# Substitutions in a nanobody directed at a DUF2147 domain-containing protein

The target is a DUF2147 domain-containing protein from a Bacteroidales bacterium.

Target sequence: MKLKCISRLLSAALTLVLALPYITYGQDLPENEILGFWVDERGETRSEFYRNEDGTFCAKVLWHVDPKKQDRINLVFIKGMHYNASDNTWTTSYMYSPDHRLTARGTLWIKDGVLYVKGRKFGISATRRFFRAE

Starting nanobody, numbered sequentially: QVQLQESGGGLVQAGGSLRLSCAASGNISSLAGMGWYRQAPGKEREFVAAIFKGGTTNYADSVKGRFTISRDNAKNTVYLQMNSLKPEDTAVYYCASMGGLYWGQGTQVTVSS

Computed backbone of the complex, before any changes:
Amino acid sequence: MKLKCISRLLSAALTLVLALPYITYGQDLPENEILGFWVDERGETRSEFYRNEDGTFCAKVLWHVDPKKQDRINLVFIKGMHYNASDNTWTTSYMYSPDHRLTARGTLWIKDGVLYVKGRKFGISATRRFFRAE
Amino acid sequence: QVQLQESGGGLVQAGGSLRLSCAASGNISSLAGMGWYRQAPGKEREFVAAIFKGGTTNYADSVKGRFTISRDNAKNTVYLQMNSLKPEDTAVYYCASMGGLYWGQGTQVTVSS
């Protein structure tokens, strides 16, 4: 009898605690729009954008179309990315291109559901489009 | 689970046209996009065309202006209209979901000179 009463109280308290943070934090914060799965405009990669334990955003490759580039699977190609509320962008100093074997600065933004990924190195920049996937 | 089946391949003379179809057995509306790849004997598989949610399309430079990708949501089908075909377009054409989750078995397109 004593054990059952304690177990019910602990179970109810745990359930309430877990539910409260979810309700309080709203799932649609602007910075969280980048999270999830994205495919580049040529369908060559499928990537996951996620929040690291240190609070920064990261991205890793989940799939690559080229059978000769399977070493890219689980490669974290974006690290230390931060959201900038002033212009609704994400920026990083670490965006790695395995094809060019170089690290570039990254500026990312979302417009009309499309993720734009701009890399810049040595005064040269390029922008690619990514499309949301499941 | 989505299963993809291509049709419409065949033998055609240079300058001719073919329309490939890709019928899907499951709902494709939740996918990022659908597309076509091709692989010629002894060559790597290459991107041909994609159509994404919202209707945005992208094409390889080698087919731009000659090929058109489209989607019929009512029929759950993606099409590749191939015009002005050249012998270098000869390949097995694959329908795929963008991101690699689902692939068709391929359909042969042979363009004779």
């Amino acid at each position: 009898m004593k054990l059952k009463c304690i177990s019910r109280l602990l179970s109810a308290a745990l359930t309430l605690v877990l539910a409260l943070p979810y309700i309080t934090y709203g799932q649609d914060l602007p910075e969280n729009e980048i999270l999830g799965f994205w495919v580049d405009e040529r369908g060559e990669t499928r990537s996951e954008f996620y929040r690291n334990e240190d609070g920064t955003f990261c991205a890793k490759v989940l799939w690559h179309v080229d059978p000769k580039k399977q070493d890219r699977i689980n490669l974290v190609f974006i690290k230390g990315m931060h959201y900038n509320a002033s212009d609704n962008t994400w920026t990083t100093s670490y965006m790695y291109s395995p094809d060019h074997r170089l690290t570039a600065r990254g500026t990312l933004w979302i417009k009309d559901g499309v993720l734009y990924v701009k890399g810049r190195k040595f005064g040269i920049s390029a922008t690619r489009r990514f499309f949301r996937a499941e | 689970q989505v299963q993809l089946q291509e049709s419409g391949g065949g033998l055609v003379q240079a300058g001719g046209s073919l329309r490939l179809s890709c019928a899907a057995s499951g709902n494709i509306s939740s996918l990022a996009g659908m597309g076509w790849y091709r692989q010629a004997p002894g060559k790597e598989r290459e991107f041909v065309a994609a159509i994404f949610k919202g209707g945005t399309t992208n094409y390889a430079d080698s087919v731009k202006g000659r090929f058109t990708i489209s989607r019929d949501n009512a029929k759950n089908t993606v099409y590749l209209q191939m015009n002005s075909l050249k012998p270098e377009d000869t390949a097995v054409y694959y329908c795929a979901s963008m991101g690699g989750l689902y692939w068709g078995q391929g359909t042969q397109v042979t363009v004779s000179s």

All structures and effects on binding are presumably reasonable estimates from computation, and none has been measured.

Variant 1. The predicted consequence of N58D + G100T is greatly weakened binding. In the starting design, N58 in CDR2 hydrogen-bonds to the backbone of target E41, and G100 in CDR3 grazes target W63. Aspartate brings a negative charge toward a glutamate and threonine adds bulk, but without a reliable pose neither can be singled out.

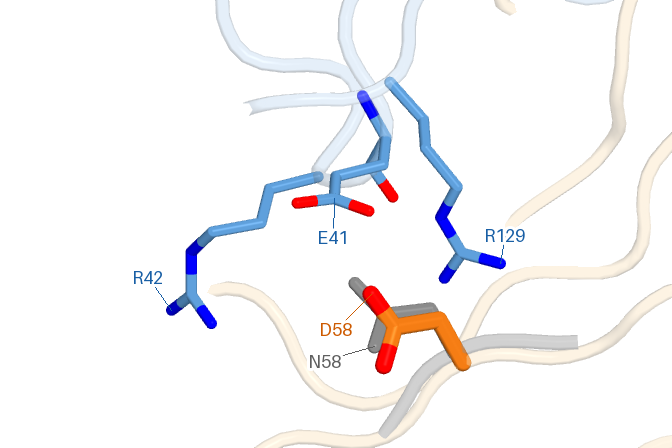
N58D near target E41, R42 and R129, overlaid on the earlier pose, with the old side chain gray, the new one orange and target residues blue. Dashes in these pictures mark polar contacts in a single prediction; a bond that most other predictions lack is treated as absent in the text.

Variant 2. A32I + F52L + G100S is expected to bind far more weakly than the working design, still the starting sequence. A32 in CDR1 rests against target A133, and F52 in CDR2 against target E41 and F131. Leucine gives up an aromatic face while the other two positions grow. The resulting complex is too uncertain to show which change matters.

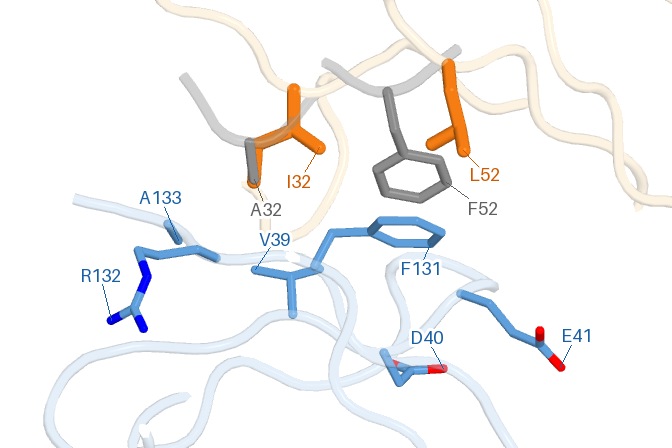
A32I + F52L with target V39, D40, E41, F131, R132 and A133.

Variant 3. F52W brings a predicted gain in complex formation. Tryptophan keeps the contacts with target E41 and F131, extends to V39 and D40, and hydrogen-bonds to the E41 backbone. Its larger ring and NH donor plausibly suit this partly nonpolar, partly polar patch. This variant becomes the working design.

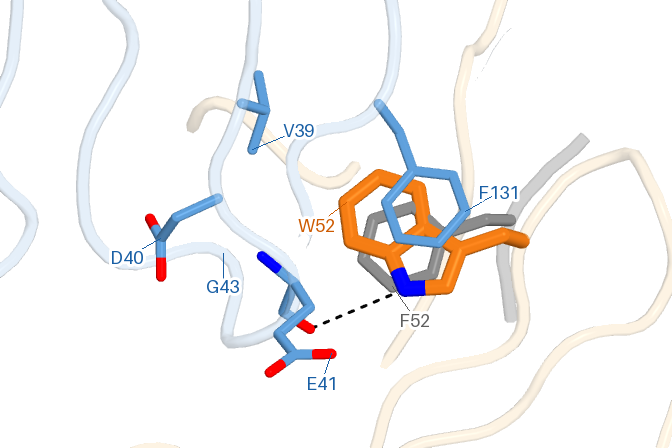
F52W with target V39, D40, E41, G43 and F131.

Variant 4. Modelling A32V indicates impaired binding to the target. Valine retains alanine's contact with target A133 and also reaches R132, so the contacts do not explain the loss. A32 is kept.

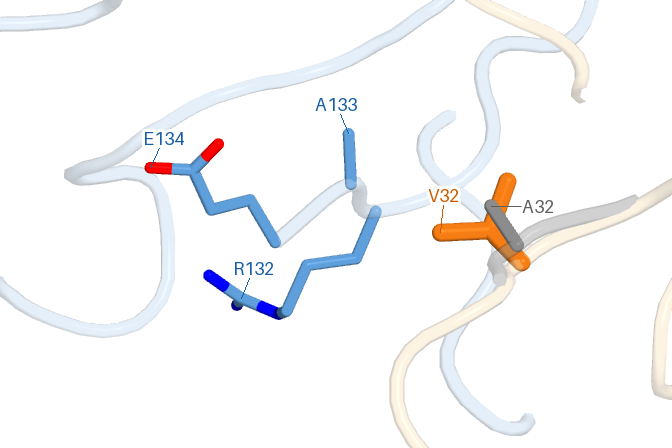
A32V beside target R132, A133 and E134.

Variant 5. When S30T + T57N + N58Q is applied, binding should weaken. Binder position 30 only brushes target E134 with either side chain, and position 57 makes no lasting contact. The longer Q58 lies against target E41, where N58 only skims E41 and R42 in the working design. This closer contact brings no net benefit, and the cause of the decline is unclear.

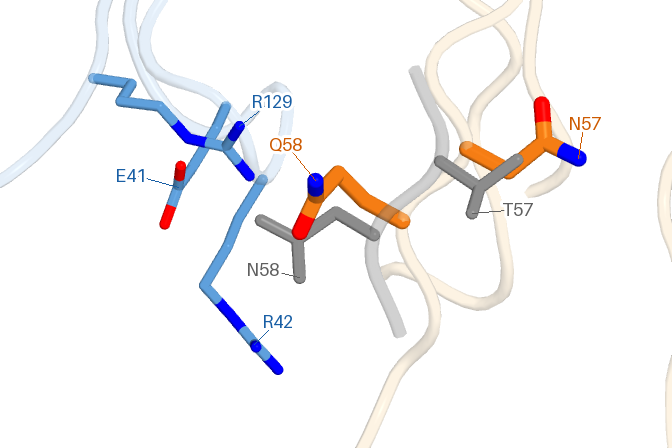
T57N + N58Q with target E41, R42 and R129.

Variant 6. The computed consequence of N58G + Y59R is much weaker binding. Glycine loses the light contacts of N58 with target E41 and R42, and neither residue at 59 engages the target steadily. So little contact changes that a loosened or reshaped CDR2 may be responsible.

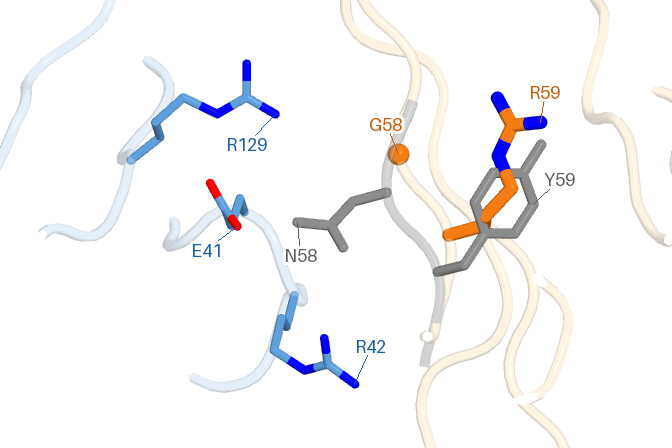
N58G + Y59R with target E41, R42 and R129.

Variant 7. A32D + G99W is predicted to bind far less strongly than the working design, and has no dependable pose. Aspartate puts a charge where the methyl of A32 meets target A133. Tryptophan needs much more room than G99 in CDR3, which lies just within reach of target V39, R46 and W63. Either could disrupt the fit.

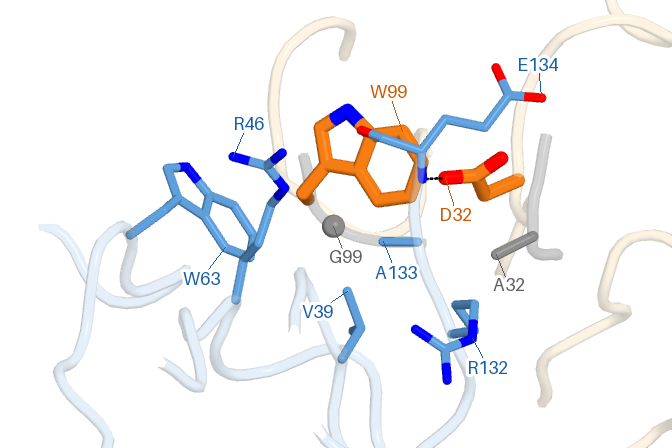
A32D + G99W with target V39, R46, W63, R132, A133 and E134.

Variant 8. For A32T + G99P, the expected effect on complex formation is a large loss. Threonine adds a branched, polar group beside target A133, while proline restricts the CDR3 backbone and removes its NH at 99. Both are possible causes, but the placement of the binder is again uncertain.

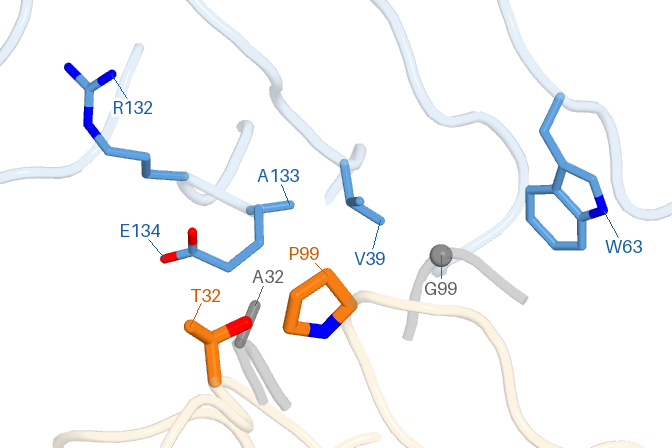
A32T + G99P overlaid on the earlier pose, with target V39, W63, R132, A133 and E134.

Variant 9. The model gives W52M + Y59D impaired binding. Methionine keeps only the contact with target F131, giving up V39, D40, E41 and the backbone hydrogen bond, while D59 gains a glancing contact with target R42. Loss of the ring is the likelier cause, although it is not tested alone.

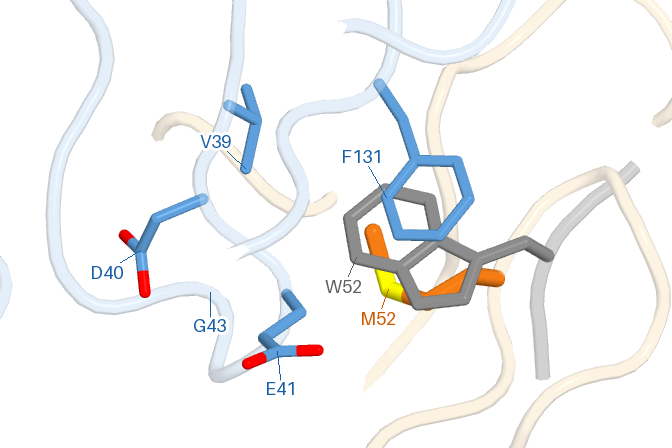
W52M with target V39, D40, E41, G43 and F131.

Variant 10. With A32W + T56D in place, binding should strengthen. Where A32 meets only target A133, W32 spreads across R132, A133 and the terminal E134, to which its backbone forms a hydrogen bond. D56 in CDR2 lies against target F131, as threonine does. The broader CDR1 contact may account for the gain, but the two substitutions are not separated. Both join W52 in the working design.

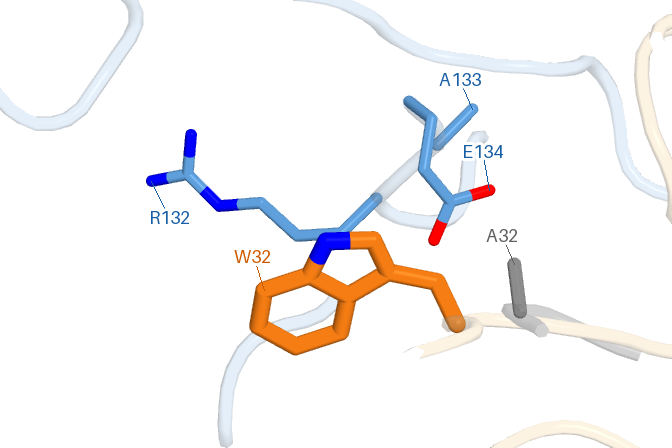
A32W beside target R132, A133 and E134.

Variant 11. The modelled consequence of L31P + Y59R is sharply weakened binding. L31 in CDR1 leans on target E134; proline loses this contact, and the hydrogen bond from the W32 backbone to E134 also disappears. Position 59 merely grazes target R42 with either residue. W52 recovers its D40 contact and E41 hydrogen bond, both absent in the working design, but these apparently cannot compensate.

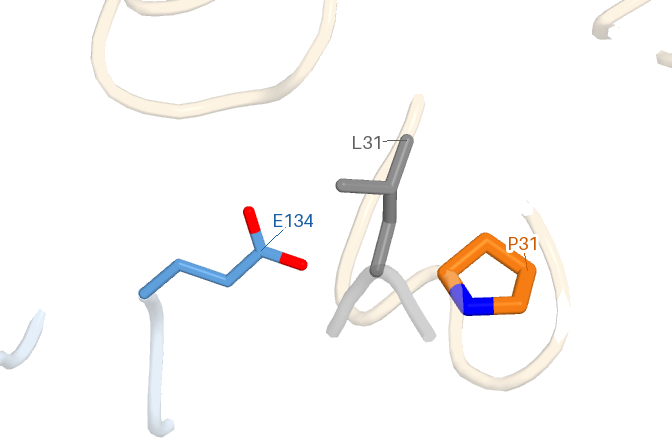
L31P with target E134.

Variant 12. L31V + G100R is computed to bind much more weakly than the working design. The shorter V31 loses target E134, and R100 forms a salt bridge with E134 but approaches the like-charged target R46. Binder Y37 and T57 gain hydrogen bonds, yet the backbone bonds of W32 to E134 and G99 to R46 are lost, as is the contact of Y37 with target V65. Repulsion and a displaced CDR1 may both contribute.

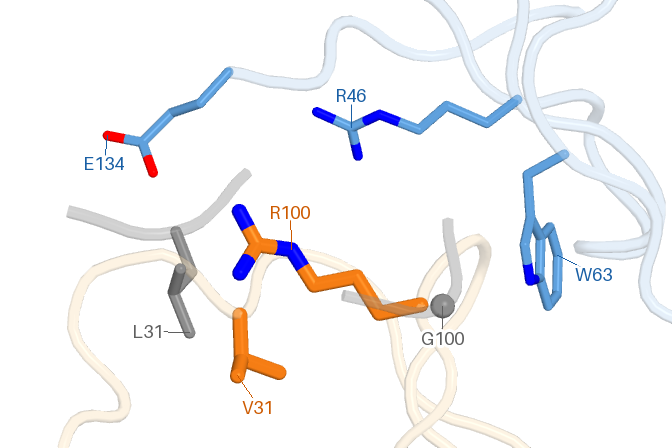
L31V + G100R with target R46, W63 and E134.

Variant 13. The reversion W52F brings a large predicted loss in complex formation. Phenylalanine keeps target F131 but exchanges V39 for E41, while the binder's T57 backbone gains a hydrogen bond to target R129. With W32 lying along R132 to E134, the smaller ring may leave the nonpolar V39 poorly covered.

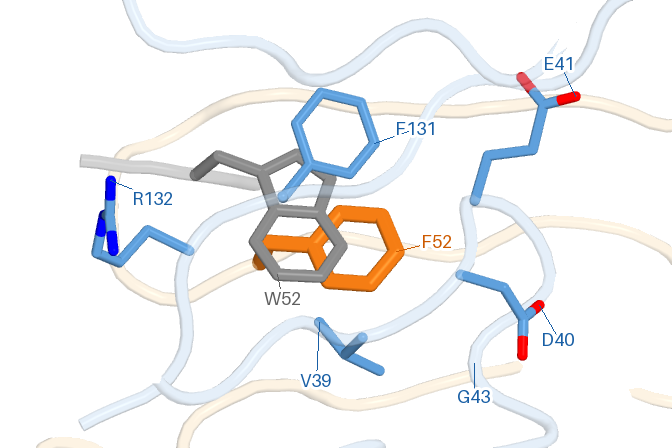
W52F with target V39, D40, E41, G43, F131 and R132.

Variant 14. The prediction for L31E is impaired binding. Glutamate abandons leucine's contact with target E134, plausibly because both are negatively charged. W32 also loses its R132 contact and its hydrogen bond to E134, and N58 loses its bond to the E41 backbone. L31 thus seems to help hold its neighbor W32 in place.

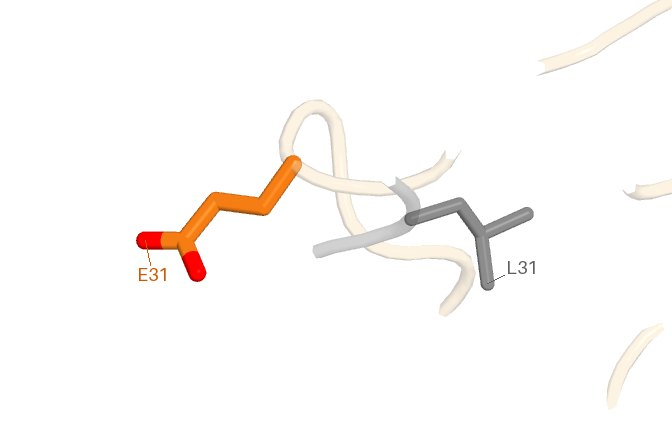
L31E, with the earlier binder overlaid on the new pose and no target residue near enough to be drawn.

Variant 15. When W32V + W52F + N58A is applied, binding is expected to strengthen. V32 gives up target R132 and E134 and settles against V39, F131 and A133. F52 trades V39 for E41 and keeps F131, while A58 touches E41 without asparagine's hydrogen bond. Binder Y37, R45 and T57 gain hydrogen bonds to target R42, V65 and R129, respectively, although binder E44 and L101 lose packing on target K68 and E134. V32 and F52 each fare worse when introduced singly into earlier designs, so they may be complementary, with valine covering V39 in place of W52. A58 could also contribute. All three are carried forward.

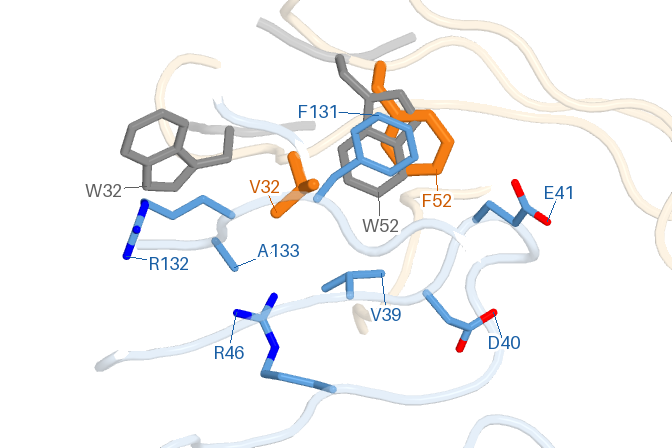
W32V + W52F with target V39, D40, E41, R46, F131, R132 and A133.

Variant 16. The predicted consequence of T57K + G100L is severely weakened binding, with no trustworthy pose. T57 bonds to target R129 through its backbone, so lysine would place a positive charge near an arginine. Leucine may also crowd the spot where G100 skims target W63.

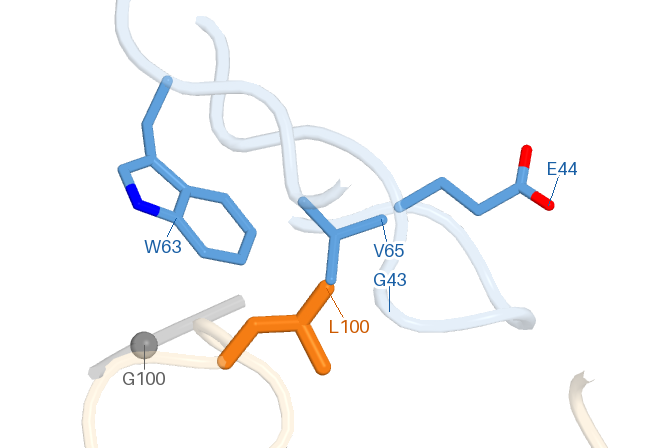
G100L overlaid on the earlier pose, with target G43, E44, W63 and V65.

Variant 15 is the best design overall. It differs from the start by A32V + T56D + N58A and is predicted to bind far better, with a confidently modelled interface.

Final sequence: QVQLQESGGGLVQAGGSLRLSCAASGNISSLVGMGWYRQAPGKEREFVAAIFKGGDTAYADSVKGRFTISRDNAKNTVYLQMNSLKPEDTAVYYCASMGGLYWGQGTQVTVSS

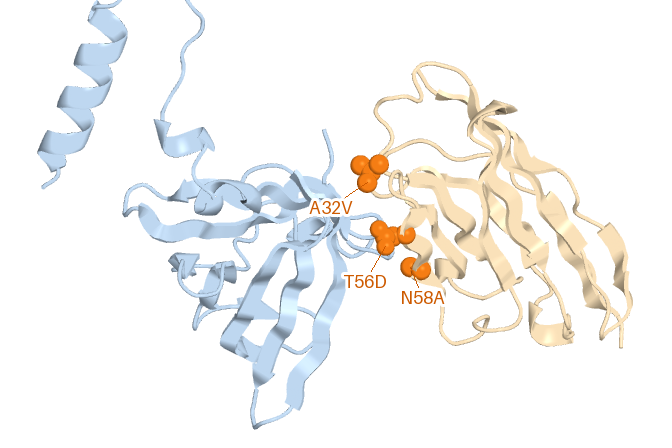
The final complex, with the target pale blue, the binder pale orange and side chains that differ from the start as orange spheres.

The predictions favor a binder that covers target V39, F131 and A133 with nonpolar side chains at 32 and 52, chosen together. Position 52 does best with an aromatic residue: tryptophan beside A32 or W32, or phenylalanine beside V32 in the final design. There, D56 lies on target F131 and forms a salt bridge with R129, the T57 backbone also bonds to R129, and a small A58 fits against E41. Leucine remains preferred at 31.

The unchanged framework and CDR3 carry the rest of the modelled interface. Binder Y37, F47 and M98 engage the target's R42–G43 loop, binder E44 pairs with K68, R45 and W103 meet V65, L101 rests on W63, and the G99 backbone bonds to R46.

The predictions argue against an acidic residue at 31 and, more tentatively, against positive charges near target R46 or R129, replacing Y59, or replacing G99 or G100. Every variant that alters either glycine fares far worse, although each also carries another substitution.